The target was a DUF6318 family protein from Micrococcaceae, possibly a single domain of it.

Target sequence: MKSSSKKSAVKWLLGGFTALILTISLTGCSQTAEESPELEKTTDASLAETAEYVPASADGPAQNVPEPRLPVSATENSEDGAKATLEYFWEAEAFASLTGNGDSLAVVSDDSCAFCHESIDGWPKNYEDGYWSVLHGDIIVNVTEVVTSEEDDEEESVAHIYFELTEPATDFYNEEGKHLEASFDETDTQDWFAILNYDATAQIWKVEWLGFEDDVVWEE

Starting minibinder sequence: MTRMEEIVEEVSRMLTNERPEDPQEALIYILRKVPRWVLIEVLEEMVRLLREEGSPEAREELERVLH

Folding the sequences together gives this model.
Amino acid sequence: MKSSSKKSAVKWLLGGFTALILTISLTGCSQTAEESPELEKTTDASLAETAEYVPASADGPAQNVPEPRLPVSATENSEDGAKATLEYFWEAEAFASLTGNGDSLAVVSDDSCAFCHESIDGWPKNYEDGYWSVLHGDIIVNVTEVVTSEEDDEEESVAHIYFELTEPATDFYNEEGKHLEASFDETDTQDWFAILNYDATAQIWKVEWLGFEDDVVWEE
Amino acid sequence: MTRMEEIVEEVSRMLTNERPEDPQEALIYILRKVPRWVLIEVLEEMVRLLREEGSPEAREELERVLH
Repeated sequence: MKSSSKKSAVKWLLGGFTALILTISLTGCSQTAEESPELEKTTDASLAETAEYVPASADGPAQNVPEPRLPVSATENSEDGAKATLEYFWEAEAFASLTGNGDSLAVVSDDSCAFCHESIDGWPKNYEDGYWSVLHGDIIVNVTEVVTSEEDDEEESVAHIYFELTEPATDFYNEEGKHLEASFDETDTQDWFAILNYDATAQIWKVEWLGFEDDVVWEE
Repeated sequence: MTRMEEIVEEVSRMLTNERPEDPQEALIYILRKVPRWVLIEVLEEMVRLLREEGSPEAREELERVLH
């Protein structure tokens, strides 16, 4: 079935920006200072304290998931920098789906990006409610074209990226450990489109919009 | 208003009002964006509604989206 060629994509006014205040639980210990435990500086002790990555499974969410790293090339105002940023975005999306932590996504997401903020805000809510996901592979991003333009001499760069996306088989579980019916097999490869803008002061590309290529509405 | 229609309206307010008028087609349209929909509880309800109340055609399309 071929999707409609109509301009069914949407232009969105970014919803609210919310200052989220996290309350950190207080320690019960009343003593601090110099009573440092003398675990210092022994190589054996530090090796024994290394956190271990535990993959997500039907038994529970992943633990100690390695955080994705934004490559230095992504800071360049270039086609390669925009491409690297989009690839990082999907690594950060996978990280959020495995941890409930959207902070890495937020680094490369423009305030106006509705898709981005659904993920940034939604994954924490899933994990607060006890849901988790298991990814049975990588999200595969294949960039097929990058088109950049600078709006005159004001150094506002915009990149339009056409890419193919294939998502791995994914299982969802609720807090009781029930396998959910929304779980899905590896997807077909789908055509996507993204708009990125470059912030020269911060030296970072940010995703302004992304979605299925067929959903794009070309503004007038 | 049916439960499918309620979900389509709730989800559309978050993203877009561009959707098929038929509720079953609208749910399938929205589900084609999986896993971009990250509200697992809502996804689970959409899938269950299509399986329990959907036409044979909608159920077939759902299984293609999931499998």

All structures and changes in binding described here were predicted, and none was measured.

The first variant changed the binder's M to R at position 14 in helix 1, along with T to K at position 16 and W to F at position 37, both in loops. Predicted affinity was far lower. Only W37 had touched the target, resting against its E118. The variant could not be placed reliably, so its contacts were unknown.

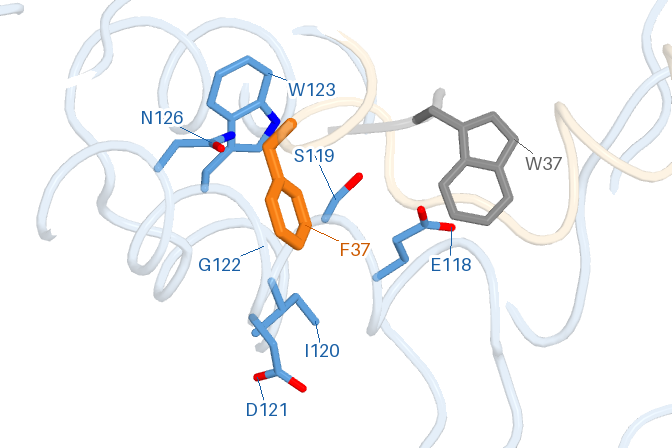
W to F at position 37, with the old side chain gray, the new one orange and target residues, including E118 and W123, blue. Here and below, any dashes link polar atoms that lie close in one sampled model; some don't hold up in repeat predictions, and the text doesn't count them.

Changing V to R at position 34, R to D at position 36 and R to H at position 51 was predicted to impair binding severely. Binder R51, in helix 3, had formed a salt bridge with target E181, while the two loop residues had no stable partners. No credible complex emerged, and the three effects could not be separated.

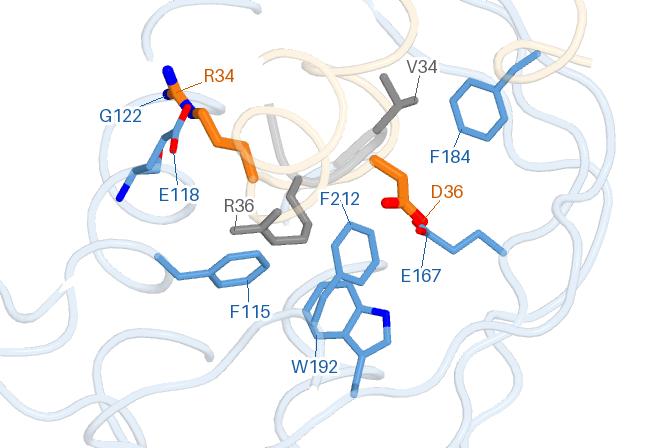
V to R at position 34 and R to D at position 36, near target F115, E167 and F212.

The next variant combined R to A at position 36, I to A at position 40 and R to T at position 48. The modelled interaction became much weaker, with no dependable binding arrangement. Of these binder residues, only I40 in helix 3 had been engaged, against target W123, N126, Y131 and F172. Alanine may have left that largely aromatic pocket underfilled.

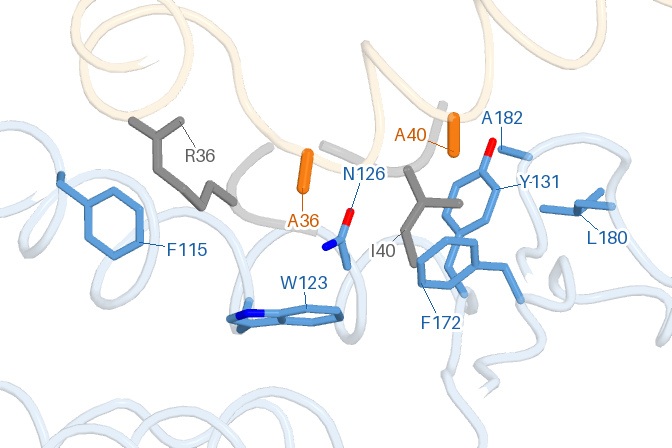
R to A at position 36 and I to A at position 40, near target F115, W123 and F172.

On its own, W to F at position 37 lowered predicted affinity sharply. The binder no longer had a well-defined place on the target. In this parent, the larger tryptophan ring may have been needed against target E118.

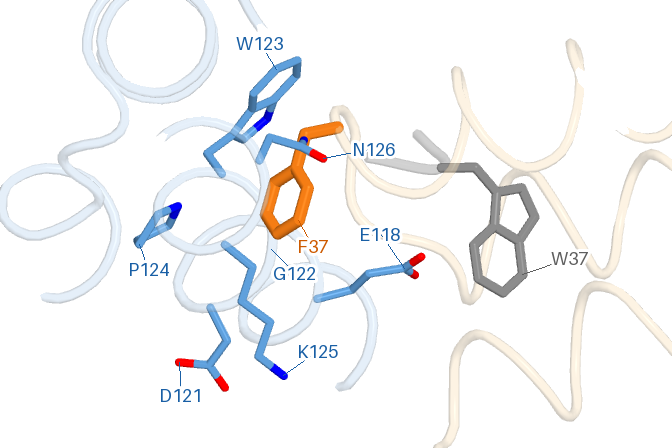
W to F at position 37, near target E118, G122 and W123.

T to K at position 16, also alone, was predicted to impair binding greatly. The threonine had made no lasting target contact and the variant gave no reliable complex, so contacts did not explain the loss.

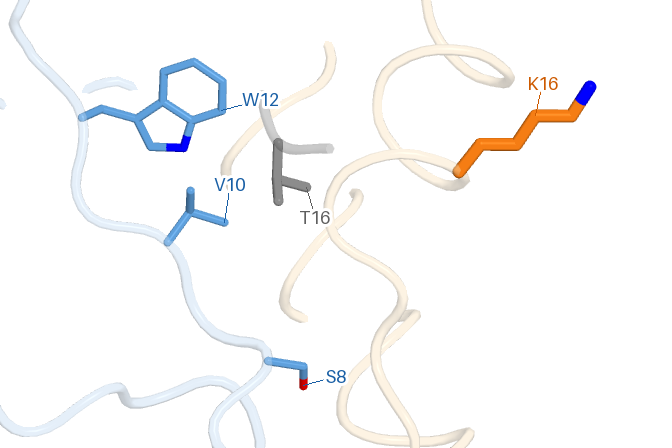
T to K at position 16, near target S8, V10 and W12.

With I to G at position 40, the modelled interaction was far weaker and the binder's placement uncertain. Glycine removed the side chain that had nestled among target W123, Y131 and F172, and its flexibility may also have loosened the start of helix 3.

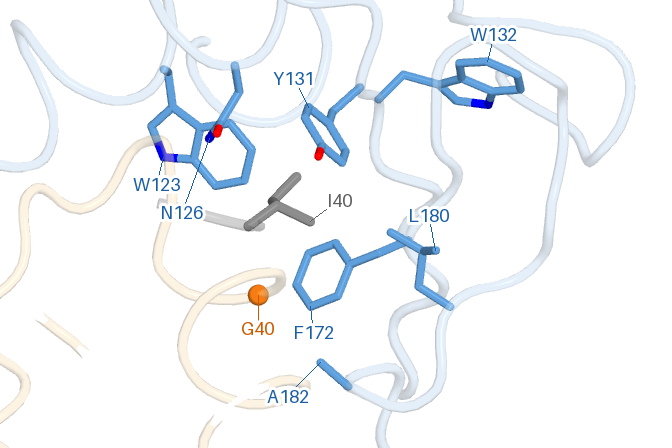
I to G at position 40, near target W123, Y131 and F172.

Together, T to I at position 16, R to N at position 32 and E to Y at position 44 gave much lower predicted affinity and no trustworthy complex. Binder R32, in helix 2, had only grazed target F212. Binder E44, in helix 3, had hydrogen-bonded to the target backbone at E181 and A182, a fit that bulky tyrosine may have spoiled, although its effect was not isolated.

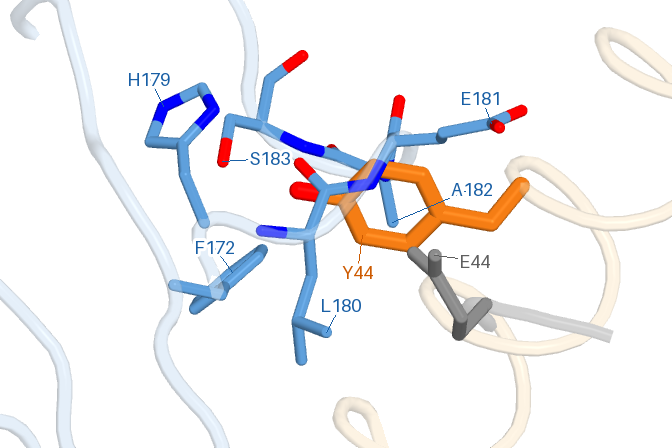
E to Y at position 44, near target L180, E181 and A182.

Another variant carried M to R at position 14, N to I at position 17 and W to F at position 37. Predicted affinity was higher, and it became the parent. At two previously unengaged binder positions, R14 formed a salt bridge with target E118 and I17 made a hydrophobic contact with target F115. The binder shifted, bringing its L15 against target A114, F115 and E118, while its F37 only brushed E118. The changes at 14 and 37 had also been in the first variant, which suggested a role for I17 without isolating it.

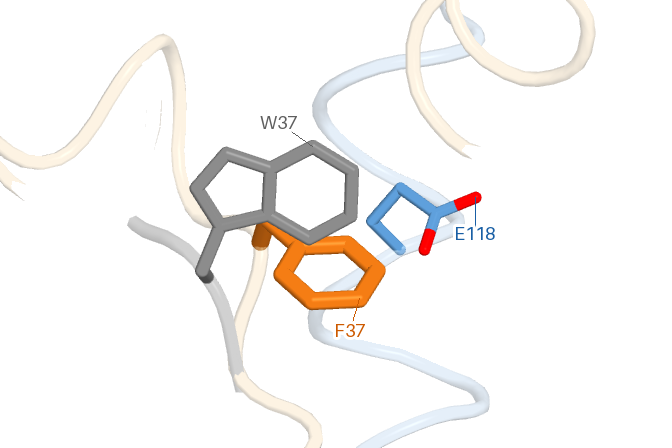
W to F at position 37, beside target E118.

In the new parent, R to E at position 14, L to F at position 15 and L to K at position 66 greatly weakened the modelled interaction. The binder moved, both helix 1 positions disengaged, and its R36 lost packing against target E93. Glutamate at 14 was probably repelled by target E118. In helix 4, binder K66 kept a backbone bond to target D185 and added hydrogen bonds to the target backbone at E181 and S183, apparently too little to compensate.

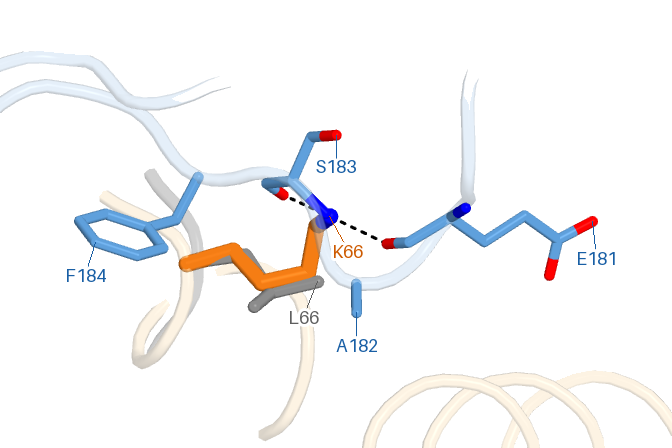
L to K at position 66, near target E181 and S183.

L to Q at position 15 left predicted affinity about the same, and the parent was retained. The polar glutamine stayed against target E118 but gave up A114 and F115. A shift brought binder V34 against target W192 and F212, perhaps offsetting that loss.

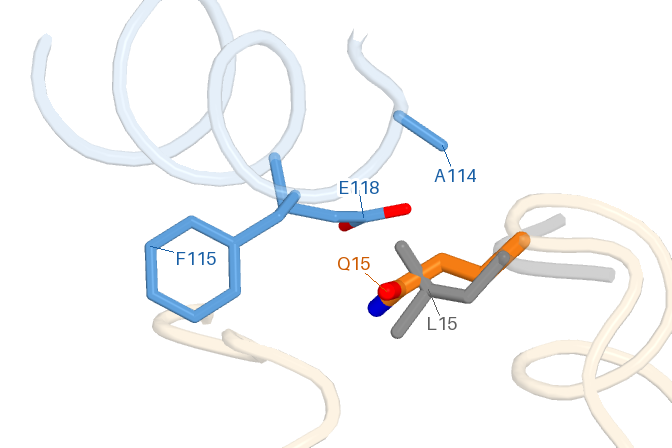
L to Q at position 15, near target A114, F115 and E118.

Combining K to A at position 33, V to L at position 38 and R to E at position 64 was predicted to impair binding heavily, and no clear docking remained. Binder K33 had skimmed target F212, and binder R64 had no regular partner. The loop residue V38 had sat against target G122 and W123, with a backbone hydrogen bond to N126, where leucine may have been too large.

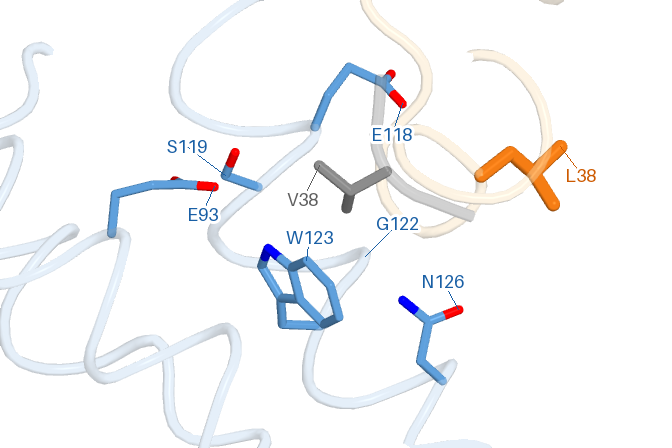
V to L at position 38, near target G122, W123 and N126.

After E to R at position 44, predicted affinity was far lower and the complex poorly defined. The glutamate had been close to the like charge of target E181, so a positive residue might have seemed suitable. Its hydrogen bonds to the target backbone probably mattered more, since an arginine side chain cannot accept such bonds.

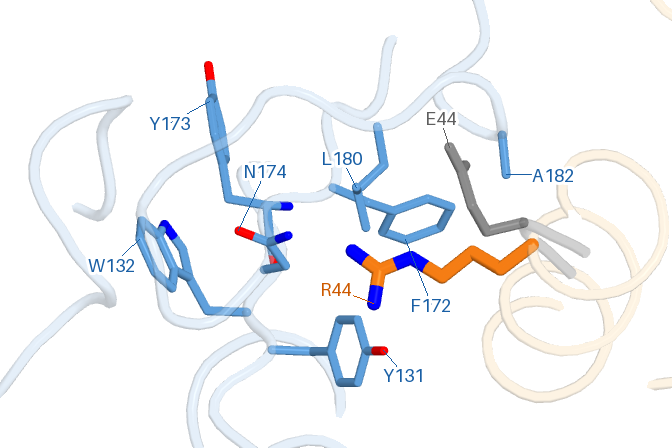
E to R at position 44, near target F172, L180 and A182.

T to K at position 16 was then tried in the current parent. The modelled interaction got stronger, and the change was carried forward. Where threonine had no stable contact, lysine lay against target A114. As the binder resettled, its R14 added packing against target E118, and its R32 backbone and K33 hydrogen-bonded to target Q190. Binder L15, R36 and V38 lost contact with target A114, W90 and G122, respectively. Given its opposite effect in the starting design, lysine's value seemed to depend on the other changes.

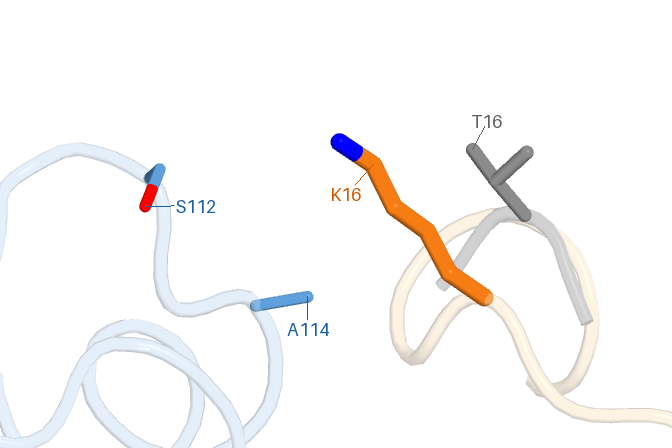
T to K at position 16, near target S112 and A114.

L to F at position 15, by itself, made predicted affinity much lower. The ring touched target E118 but no longer F115, and its bulk may have displaced the binder. Binder I17, K33 and V34 came away from target F115, Q190 and F212, respectively. New links from binder K33 to target D215 and binder H67 to target D185 evidently did not make up for this.

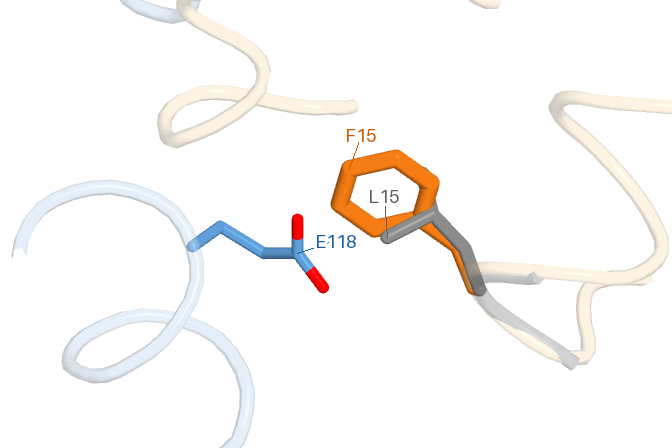
L to F at position 15, beside target E118.

The modelled interaction was essentially unchanged by E to L at position 10, and the parent stayed. This helix 1 glutamate had leaned on target W12 and leucine did not, suggesting that the contact contributed little.

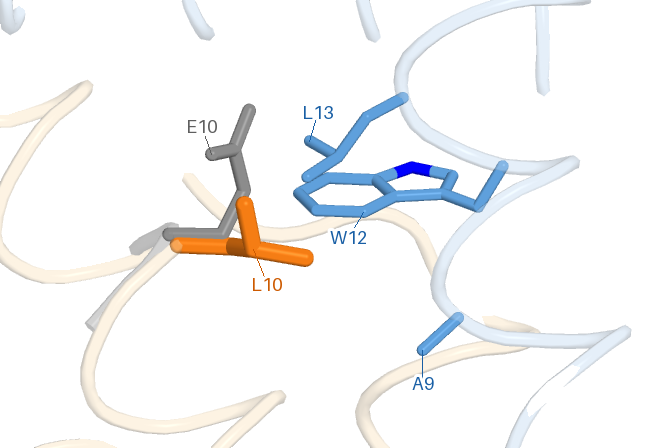
E to L at position 10, near target A9, W12 and L13.

R to L at position 3, V to M at position 47 and R to H at position 51 were jointly predicted to impair binding severely, leaving no reliable placement. Binder R3 had been unengaged, but V47 had rested on target E181 and A182, and R51 had paired with the charge of target E181. Crowding by methionine or the loss of that salt bridge with the shorter, mostly neutral histidine could have contributed.

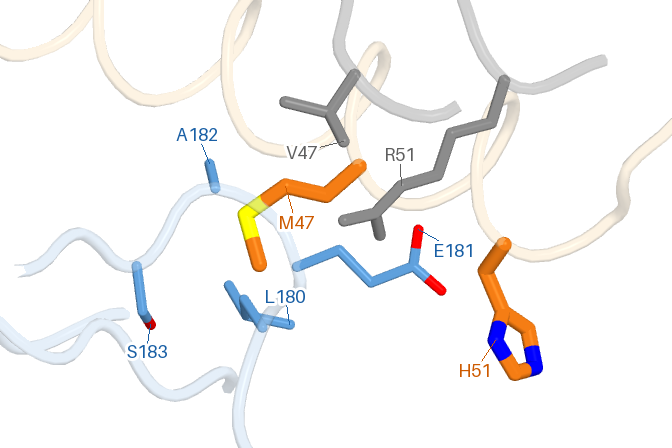
V to M at position 47 and R to H at position 51, near target E181 and A182.

A variant with L to K at position 15, R to Y at position 51 and E to Y at position 52 had far lower predicted affinity and no convincing complex. It replaced a hydrophobic partner of target F115 and the positive partner of target E181, either of which may have mattered. Binder E52 had made no persistent contact.

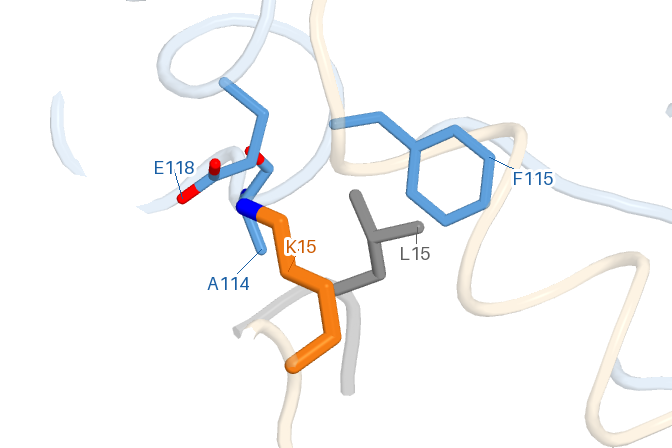
L to K at position 15, near target A114, F115 and E118.

R to M at position 36 weakened the modelled interaction. In this parent, the loop arginine formed salt bridges with target E93 and E167, lay against I139, and made hydrogen bonds to S97 and, through backbone, S119 and W123. Methionine instead met target F115 and W192, and binder K33 lost its bond to target Q190. Hydrophobic packing apparently could not replace the polar network.

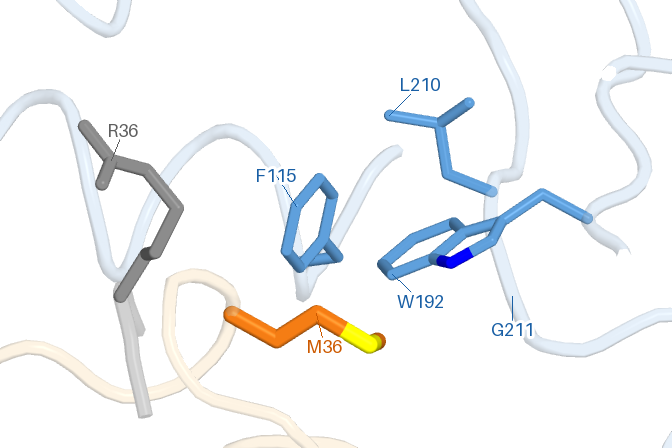
R to M at position 36, near target F115, W192 and L210.

The best design carried M to R at position 14, T to K at position 16, N to I at position 17 and W to F at position 37. Its predicted affinity was far higher than the starting design's, and its interface was modelled with confidence.

Final sequence: MTRMEEIVEEVSRRLKIERPEDPQEALIYILRKVPRFVLIEVLEEMVRLLREEGSPEAREELERVLH

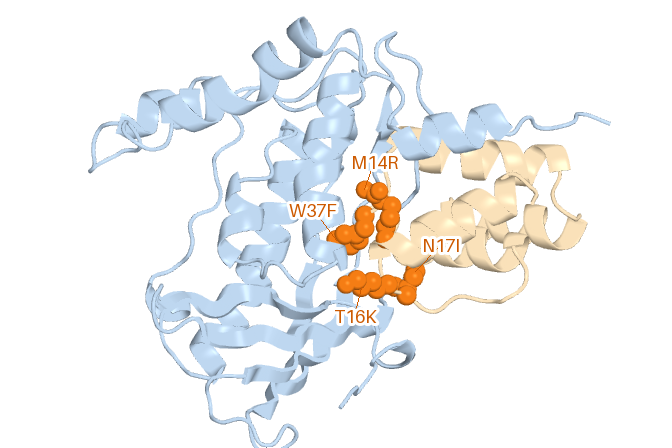
The final complex, with the target pale blue, the binder pale orange and the changed side chains as orange spheres.

The predictions favored a binder that covered target A114, F115 and E118 with a positive residue at position 14, lysine at 16 and an aliphatic residue at 17. At binder position 15, leucine and glutamine were comparable, while phenylalanine was strongly disfavored. In the central loop, arginine at 36 suited the acidic target pair E93 and E167, and binder F37 sat among target W90, F115, W192 and L210. Binder K16 and F37 depended on their setting, as each alone was predicted to impair binding in the starting design.

Along helix 3, the predictions favored hydrophobic isoleucine at 40 for the target's aromatic pocket and glutamate at 44 for the target backbone at E181 and A182. Keeping the compact valines at 38 and 47 and arginine at 51 was supported only by combined changes. The clearest things to avoid were an aromatic ring at 15, losing the charge at 36, removing the side chain at 40 and reversing the charge at 44.